# Nanobody substitutions against a Clostridioides HTH domain-containing protein

Target, an HTH domain-containing protein from Clostridioides: MGKIDNAFKIIMLLKKNEILKTSEISNKLNISERQVKEYARQLRLAGIDIKSRPGSAGGYYIEQCPFCNRGKIL

Starting nanobody: QVQLVESGGGLVQAGGSLRLSCAASGSISNFLFLGWYRQAPGKERELVAAIEILGGTNYADSVKGRFTISRDNAKNTVYLQMNSLKPEDTAVYYCNFGRLTYRSGEIRNDEYWGKGTPVTVSS

Computed backbone of the complex, before any changes:
């Protein structure tokens, strides 16, 4: 129950924000940074294209709607 | 498991309107994707309209201005209002609902499809 809620909230946060650091997601959801990284890993395995950019200005982001790669919407 | 039942299809003359409904057996509040696809005979299935998770909508260029997607969370139902129908809108229309589930220790992106409702637009 809580795992799906947190995974959903991560997607919502990344849709609302251009990019978020691991620490920002951790603080917003009140979960550890290790948990954030594990959620990102599991979401990627589920086919949600969560990207990461390294460095001090980096973080997690979503470039496209996770479902727009289904094809025919312009 | 969520079951989807489409209704509202049928035969209509060009210029007419139809409202498609997709009733879900469970909550649609936590969707990742709520959408309508269509498939005409001999053609690939194409996305017609979608509601994304923050409430934004997307439409195929061929239906913009004529079709409107909406939802009623209290009824667990998604609608497609189709106005100014053209013969090229003739297809079987399918609703599609996607959400995250937790199964076998994994997060999954589960998709659910209706059986389809045929729409025929005569000239």
């Amino acid at each position: 129950m809580g795992k799906i809620d947190n995974a959903f909230k991560i997607i919502m946060l990344l849709k609302k924000n251009e990019i978020l650091k691991t620490s920002e997601i951790s603080n917003k959801l009140n979960i550890s940074e290790r948990q954030v990284k594990e959620y990102a890993r599991q979401l990627r395995l589920a086919g949600i294209d969560i990207k990461s950019r390294p460095g001090s200005a980096g973080g997690y982001y979503i470039e496209q709607c996770p479902f727009c790669n289904r094809g025919k919407i312009l | 498991q969520v079951q989807l039942v489409e209704s509202g299809g049928g035969l209509v003359q060009a210029g007419g309107s139809l409202r498609l409904s997709c009733a879900a057996s469970g909550s649609i509040s936590n969707f990742l994707f709520l959408g309508w696809y269509r498939q005409a005979p001999g053609k690939e299935r194409e996305l017609v309209a979608a509601i994304e998770i923050l409430g934004g909508t997307n439409y195929a260029d061929s239906v913009k201005g004529r079709f409107t997607i909406s939802r009623d969370n209290a009824k667990n139902t998604v609608y497609l209002q189709m106005n100014s129908l053209k013969p090229e809108d003739t297809a079987v229309y399918y609703c599609n609902f996607g959400r995250l589930t937790y199964r076998s220790g994994e997060i999954r992106n589960d998709e659910y499809w209706g059986k389809g409702t045929p729409v025929t637009v005569s000239s």

The site combined a helical surface of the target, including Ile4, Phe8, Ile11, Met12 and Leu43, with a loop region near its C terminus. Residues are numbered sequentially along each chain, not by an antibody scheme.

All structures and binding outcomes here were computed, not measured. Each trial made substitutions in the parent sequence, meaning the best binder so far.

## 1. Position 100

The first trial put tryptophan in place of Leu100, a CDR3 residue that lay against target Ile4, Ala7 and Leu43. The substitution was predicted to be harmful and was dropped. No reliable binding arrangement emerged, perhaps because the indole fitted poorly into this hydrophobic patch.

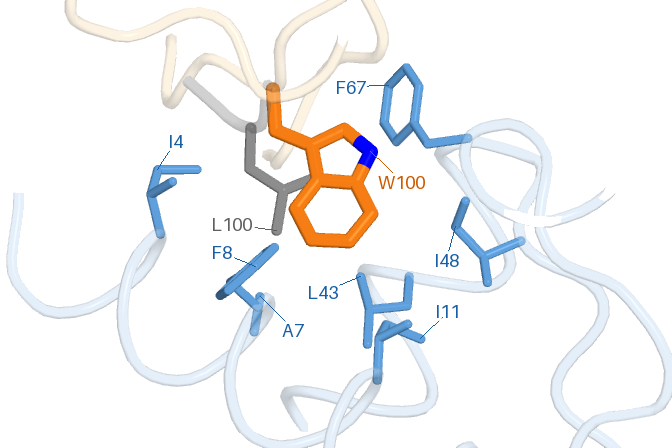
Tryptophan (orange) in place of Leu100 (gray), with target residues in blue, including Ile4, Ala7 and Leu43. Only one of the repeated predictions is pictured each time, with dashes for its possible hydrogen bonds; the text goes by what most predictions agree on, which may be fewer bonds.

## 2. Positions 102 and 106

CDR3 received leucine in place of Tyr102, which touched target Lys3 and Ile4, and arginine in place of Glu106, which grazed target Gln42. The modelled interface improved greatly, and this became the parent sequence. Both positions kept their partners, while binder Gly105 gained a backbone hydrogen bond to target Lys3, and binder Ile107 and Tyr37 reached target Lys3 and Arg70, respectively. CDR3 may have settled more closely, though neither substitution could be credited alone.

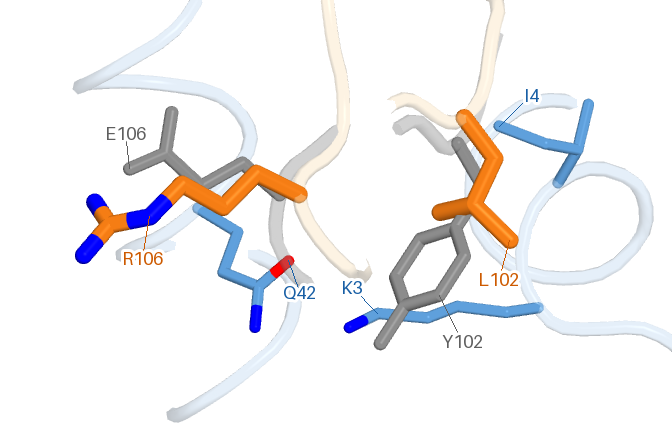
Leucine in place of Tyr102 and arginine in place of Glu106, near target Lys3, Ile4 and Gln42.

## 3. Position 52

Arginine was tried in place of Glu52, a CDR2 residue that formed a salt bridge with target Lys15 and touched Cys65. The charge reversal was predicted to be neutral, so the parent sequence stood. The binder shifted, and its Arg52 hydrogen-bonded to the backbone of target Gly71. New CDR2 contacts may have offset the loss of the salt bridge and of CDR1 packing against target Phe67.

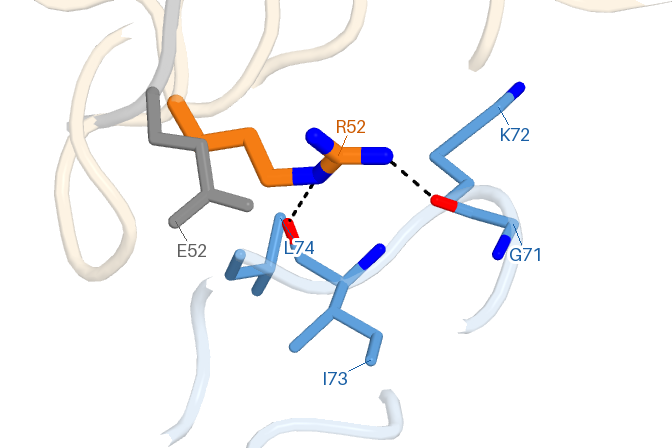
Arginine in place of Glu52, with the old binder overlaid on the new pose, near target Gly71 to Leu74.

## 4. Positions 52 and 109

Arginine in place of Glu52, the partner of target Lys15, was now paired with methionine in place of Asn109, which rested on target Ile48. The predicted effect was positive, and both were carried forward. In a shifted pose, binder Arg52 had no stable partner and Met109 only brushed target Ala46 and Ile48. Comparison with trial 3 pointed to the methionine, at least alongside Arg52, but the contacts did not explain the gain.

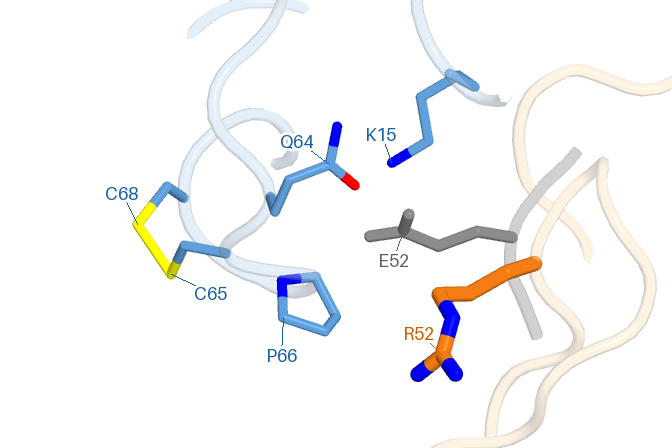
Arginine in place of Glu52, with target Lys15, Gln64 and Cys65.

## 5. Positions 33 and 100

This trial put aspartate in place of Phe33, which lay in CDR1 against target Ile73 and Leu74, and phenylalanine in place of Leu100, which met target Ile4, Ala7 and Leu43. The pair was predicted to be very damaging and was discarded. The binder could not be placed reliably. Charge at one hydrophobic contact and bulk at the other could each have contributed.

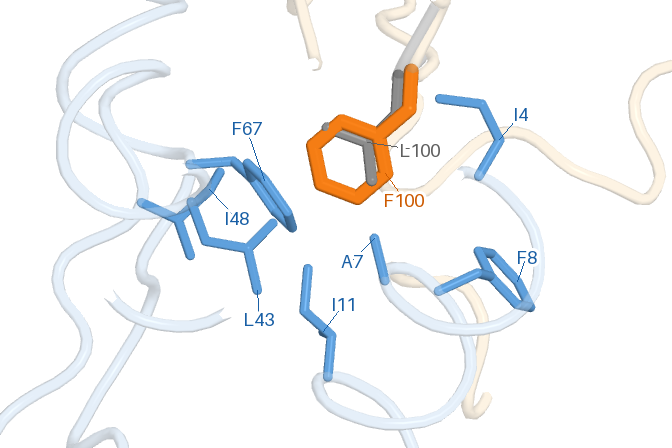
Phenylalanine in place of Leu100, among target Ile4, Ala7, Phe8 and Leu43.

## 6. Positions 52 and 54

Phenylalanine went in place of both Arg52, which lacked a stable partner, and Leu54, which touched target Met12, Lys15 and Lys16. The modelled interface deteriorated sharply, and neither was kept. Binder Phe52 met target Cys65 and Phe67, and Phe54 met target Ile11, Met12 and Lys15. However, the binder moved, and its Ile53 lost target Met12 and Lys15. The rings apparently found contacts at the expense of existing packing.

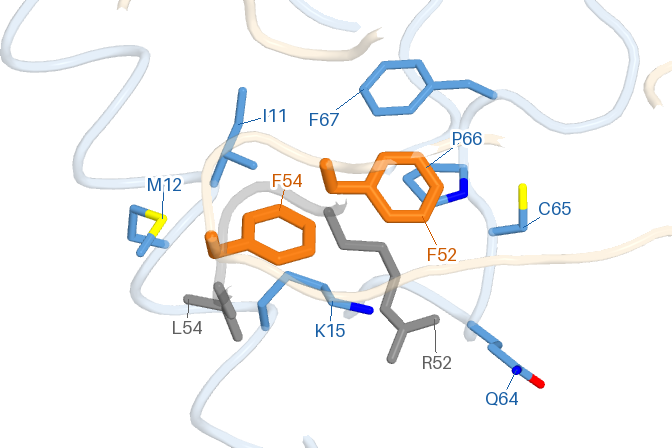
Phenylalanine in place of Arg52 and Leu54, near target Met12, Lys15, Cys65 and Phe67.

## 7. Positions 32 and 33

CDR1 took phenylalanine in place of Leu32, which contacted target Phe8 and Ile11, and tryptophan in place of Phe33, which contacted target Ile73 and Leu74. Predicted to be strongly deleterious, the variant was set aside. Binder Phe32 added target Leu74 to its partners, but Trp33 only skimmed target Cys68 and Ile73. The larger residues may have displaced the binder, whose CDR2 lost contacts with target Lys15 and Lys16.

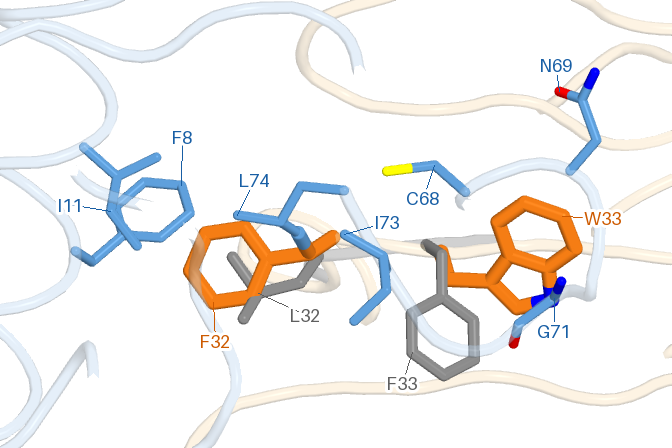
Phenylalanine in place of Leu32 and tryptophan in place of Phe33, near target Phe8, Ile11, Ile73 and Leu74.

## 8. Positions 52 and 53

Next came tyrosine in place of the unengaged Arg52 and arginine in place of Ile53, which leaned on target Met12 and Lys15. The predicted effect was strongly negative, leaving the parent sequence unchanged. The pose altered: binder Tyr52 met target Lys15 and Phe67, Arg53 met target Phe8, and Leu54 lost target Lys15 and Lys16. A positive charge at position 53 may have been ill suited to a nonpolar surface edged by lysines.

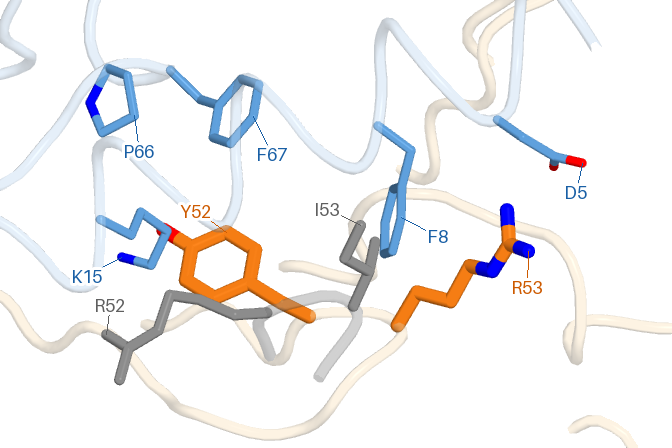
Tyrosine in place of Arg52 and arginine in place of Ile53, with the old binder overlaid on the new pose, near target Phe8, Lys15 and Phe67.

## 9. Positions 32 and 100

Valine in place of Leu32, a neighbour of target Phe8 and Ile11, accompanied isoleucine in place of Leu100, a neighbour of target Ile4, Ala7 and Leu43. Together they were predicted to be very harmful and were dropped. No dependable complex resulted. Both new residues were hydrophobic but branched nearer the backbone, suggesting that shape mattered at one or both positions.

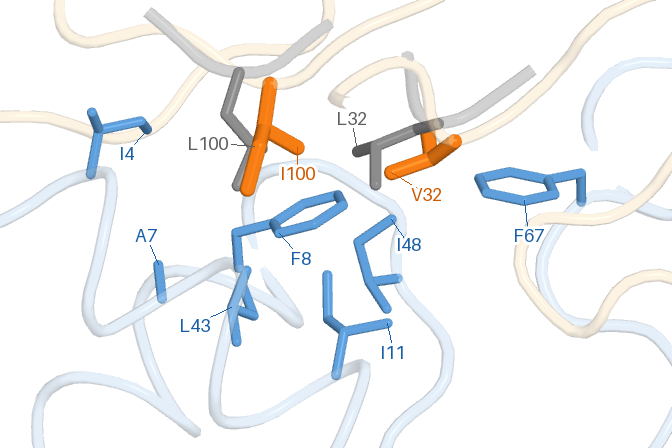
Valine in place of Leu32 and isoleucine in place of Leu100, with target Ile4, Phe8, Ile11 and Leu43.

## 10. Positions 58 and 101

The substitutions were aspartate in place of Asn58, which touched target Pro66 and Phe67, and serine in place of Thr101, which grazed target Ile4. The modelled interface deteriorated, and the parent sequence stayed. Binder Ser101 kept the faint contact, while Asp58 retained only target Pro66. A carboxylate may have been costly beside this nonpolar stretch, though serine could also have contributed.

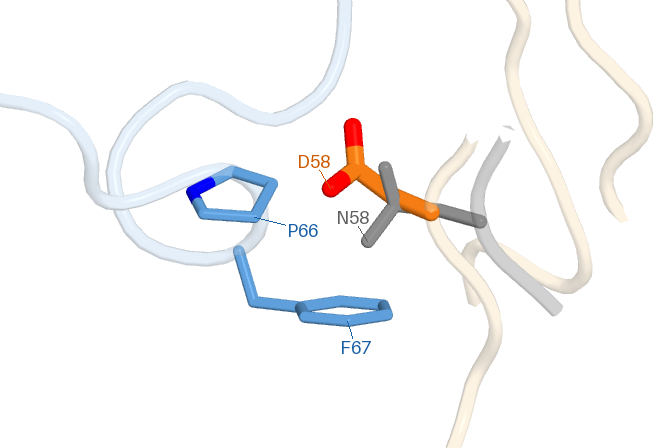
Aspartate in place of Asn58, beside target Pro66 and Phe67.

## 11. Positions 52 and 108

Lysine went in place of Arg52, which had no lasting contact, and glycine in place of Arg108, which scarcely reached target Ala46. The pair was predicted to be harmless but offered no advantage and was not kept. Binder Lys52 lay along target Ile73 and Leu74, and Gly108 remained marginal. The side chain at 108 therefore seemed to contribute little.

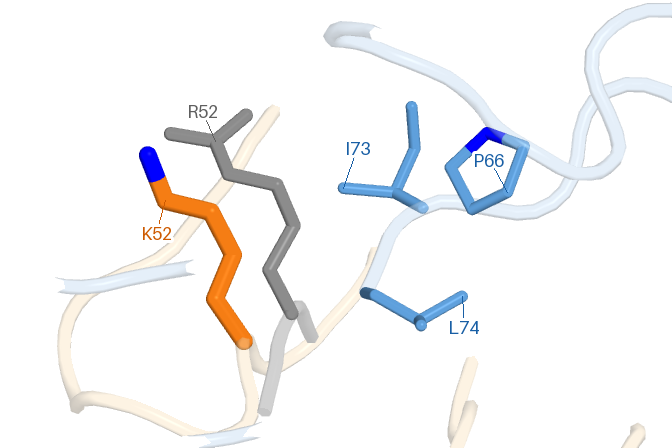
Lysine in place of Arg52, with target Pro66, Ile73 and Leu74.

## 12. Positions 33 and 101

This variant carried methionine in place of Phe33, which rested against target Ile73 and Leu74, and aspartate in place of Thr101, at the fringe of target Ile4. It was predicted to be highly damaging and was discarded. Its placement on the target was uncertain, so contacts could not distinguish loss of the ring from addition of the charge as the cause.

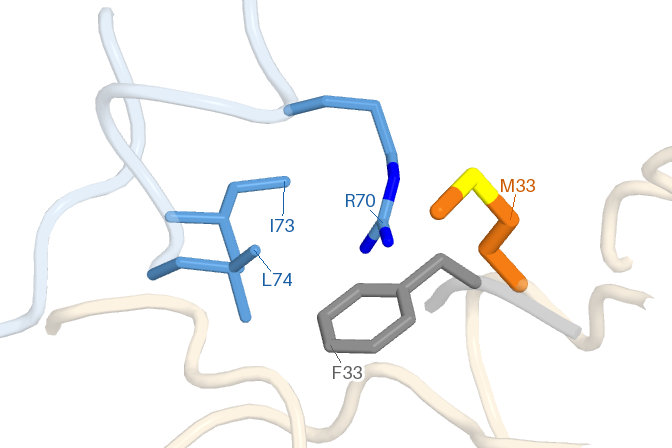
Methionine in place of Phe33, overlaid on the parent's pose, near target Arg70, Ile73 and Leu74.

## 13. Positions 33 and 101

Aspartate was put in place of Phe33, the partner of target Ile73 and Leu74, with tyrosine in place of Thr101, which brushed target Ile4. The predicted effect was markedly negative, and neither was retained. Binder Asp33 hardly reached target Ile73, and Tyr101 touched no more than threonine had. Lost hydrophobic packing at 33 was a plausible cause.

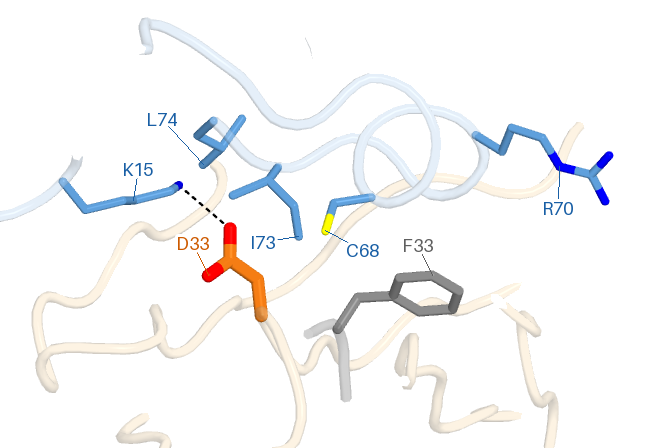
Aspartate in place of Phe33, near target Arg70, Ile73 and Leu74.

## 14. Positions 108 and 111

CDR3 received valine in place of Arg108, which lightly touched target Ala46, and tyrosine in place of Glu111, then without a stable partner. These were predicted to be tolerated, without gain, so the parent sequence remained. Binder Val108 and Tyr111 only grazed target Ala46 and Leu74, respectively. As the binder shifted, its Leu54 traded target Met12 and Lys16 for Ile11 and Ile62, perhaps an even exchange.

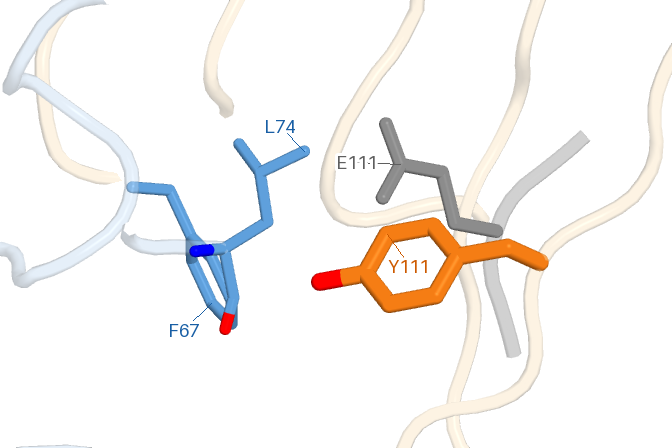
Tyrosine in place of Glu111, near target Phe67 and Leu74.

## 15. Positions 33 and 100

Methionine was tried in place of both Phe33, against target Ile73 and Leu74, and Leu100, against target Ile4, Ala7 and Leu43. The modelled interface deteriorated greatly, and the variant was dropped. In the altered pose, binder Met33 held no lasting contact, while Met100 met target Ala7, Phe8 and Ile11. Flexible chains apparently failed to reproduce the original packing.

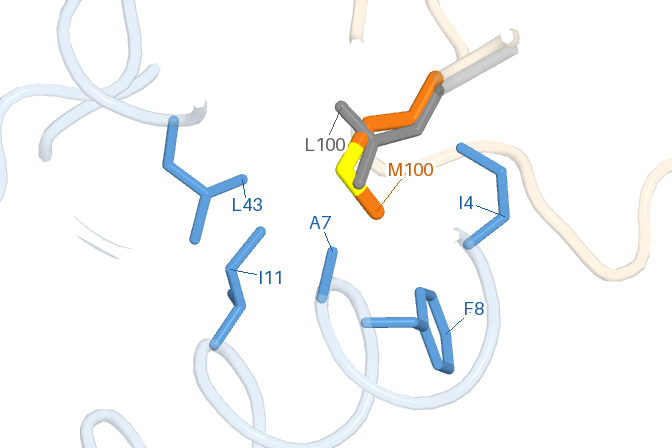
Methionine in place of Leu100, among target Ala7, Phe8 and Ile11.

## 16. Position 100

Phenylalanine in place of Leu100 was tested alone, at the contact with target Ile4, Ala7 and Leu43. It was predicted to be severely deleterious and was not kept. The ring retained those partners and added target Ile11 and Ile48, yet binder Ile53 lost target Lys15 and binder Leu54 lost target Lys16. Extra local contact may have compromised the fit of CDR2.

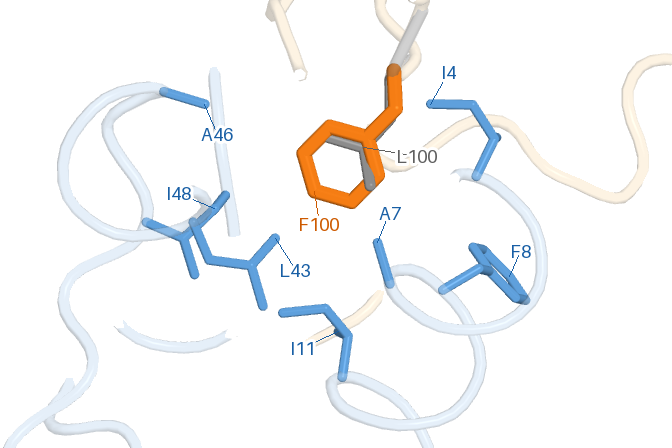
Phenylalanine in place of Leu100, with target Ile4, Ala7, Ile11, Leu43 and Ile48.

## 17. Position 31

Serine went in place of Phe31, a CDR1 residue in faint contact with target Phe8. The substitution was predicted to be beneficial and entered the parent sequence. Serine itself remained peripheral, but binder Asn30 and Leu100 gained contact with target Phe8, and binder Arg52 hydrogen-bonded to the backbone of target Leu74. Removing a little-used ring may have let other residues settle.

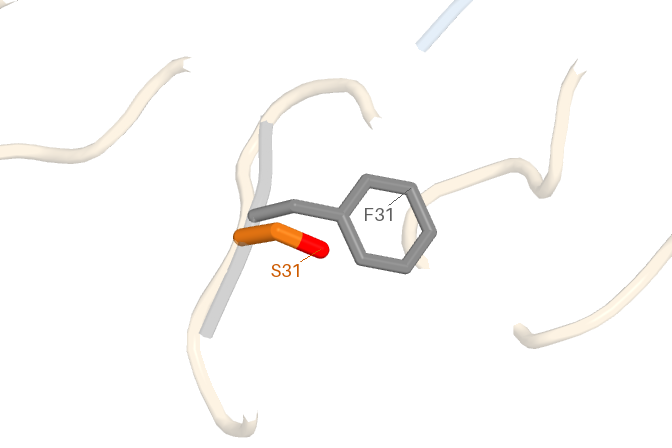
Serine in place of Phe31, with no target residue close enough to be drawn.

## 18. Positions 31 and 100

Threonine in place of Ser31, which skimmed target Phe8, was combined with aspartate in place of Leu100, which sat against target Ile4, Ala7, Phe8 and Leu43. The combination was predicted to be very harmful and was rejected. No trustworthy pose emerged. The cost of burying a charge in the hydrophobic patch was a likely reason, although threonine was not tested separately.

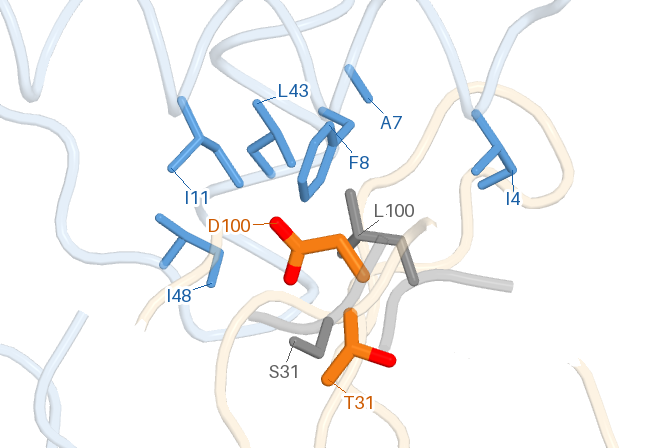
Threonine in place of Ser31 and aspartate in place of Leu100, overlaid on the parent's pose, near target Ile4, Phe8 and Leu43.

## What the predictions favored

The best design came from trial 17: QVQLVESGGGLVQAGGSLRLSCAASGSISNSLFLGWYRQAPGKERELVAAIRILGGTNYADSVKGRFTISRDNAKNTVYLQMNSLKPEDTAVYYCNFGRLTLRSGRIRMDEYWGKGTPVTVSS

It carried Ser31, Arg52, Leu102, Arg106 and Met109. Its interface was modelled with confidence, and its predicted binding was far better than that of the starting nanobody.

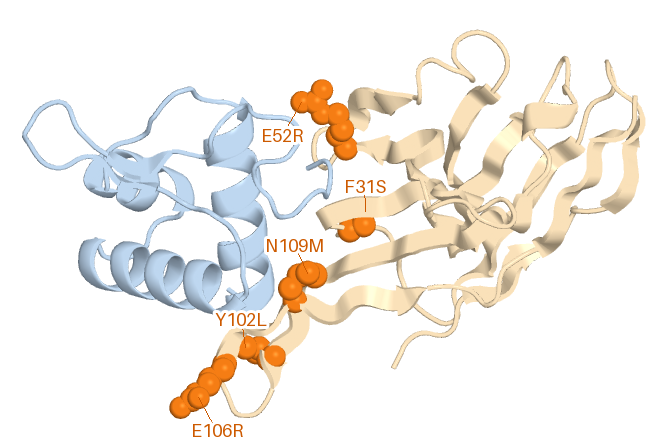
The final complex, with the target pale blue, the binder pale orange and the substituted side chains as orange spheres.

The predictions favored aliphatic side chains against the target's helices. Binder Leu100 met target Ile4, Ala7, Phe8 and Leu43, and every variant replacing it fared worse, although only tryptophan and phenylalanine were tested alone. Binder Leu102 and Ile107 covered target Lys3 and Ile4, supported by backbone hydrogen bonds from binder Gly105 and Ile107 to target Lys3 and Gln42. Binder Ile53 and Leu54 covered target Met12 and Lys15, while binder Asn30 and Leu32 met target Phe8.

At the C-terminal loop, target Lys72 lay against binder Phe33, hydrogen-bonded to binder Asn96 and formed a salt bridge with binder Glu111. Binder Leu47, Arg52 and Asn58 gathered around target Ile73. Contacts with this loop varied between models and deserved less weight.

Overall, the predictions favored a binder with leucine at 100, aliphatic residues at 32, 53, 54, 102 and 107, a small serine at 31 and probably phenylalanine at 33, which was only ever replaced in paired trials. They left some freedom at 52, 108 and 111. They argued against bulkier rings or new charges at the hydrophobic contacts, where even added local packing could come at the cost of the fit elsewhere.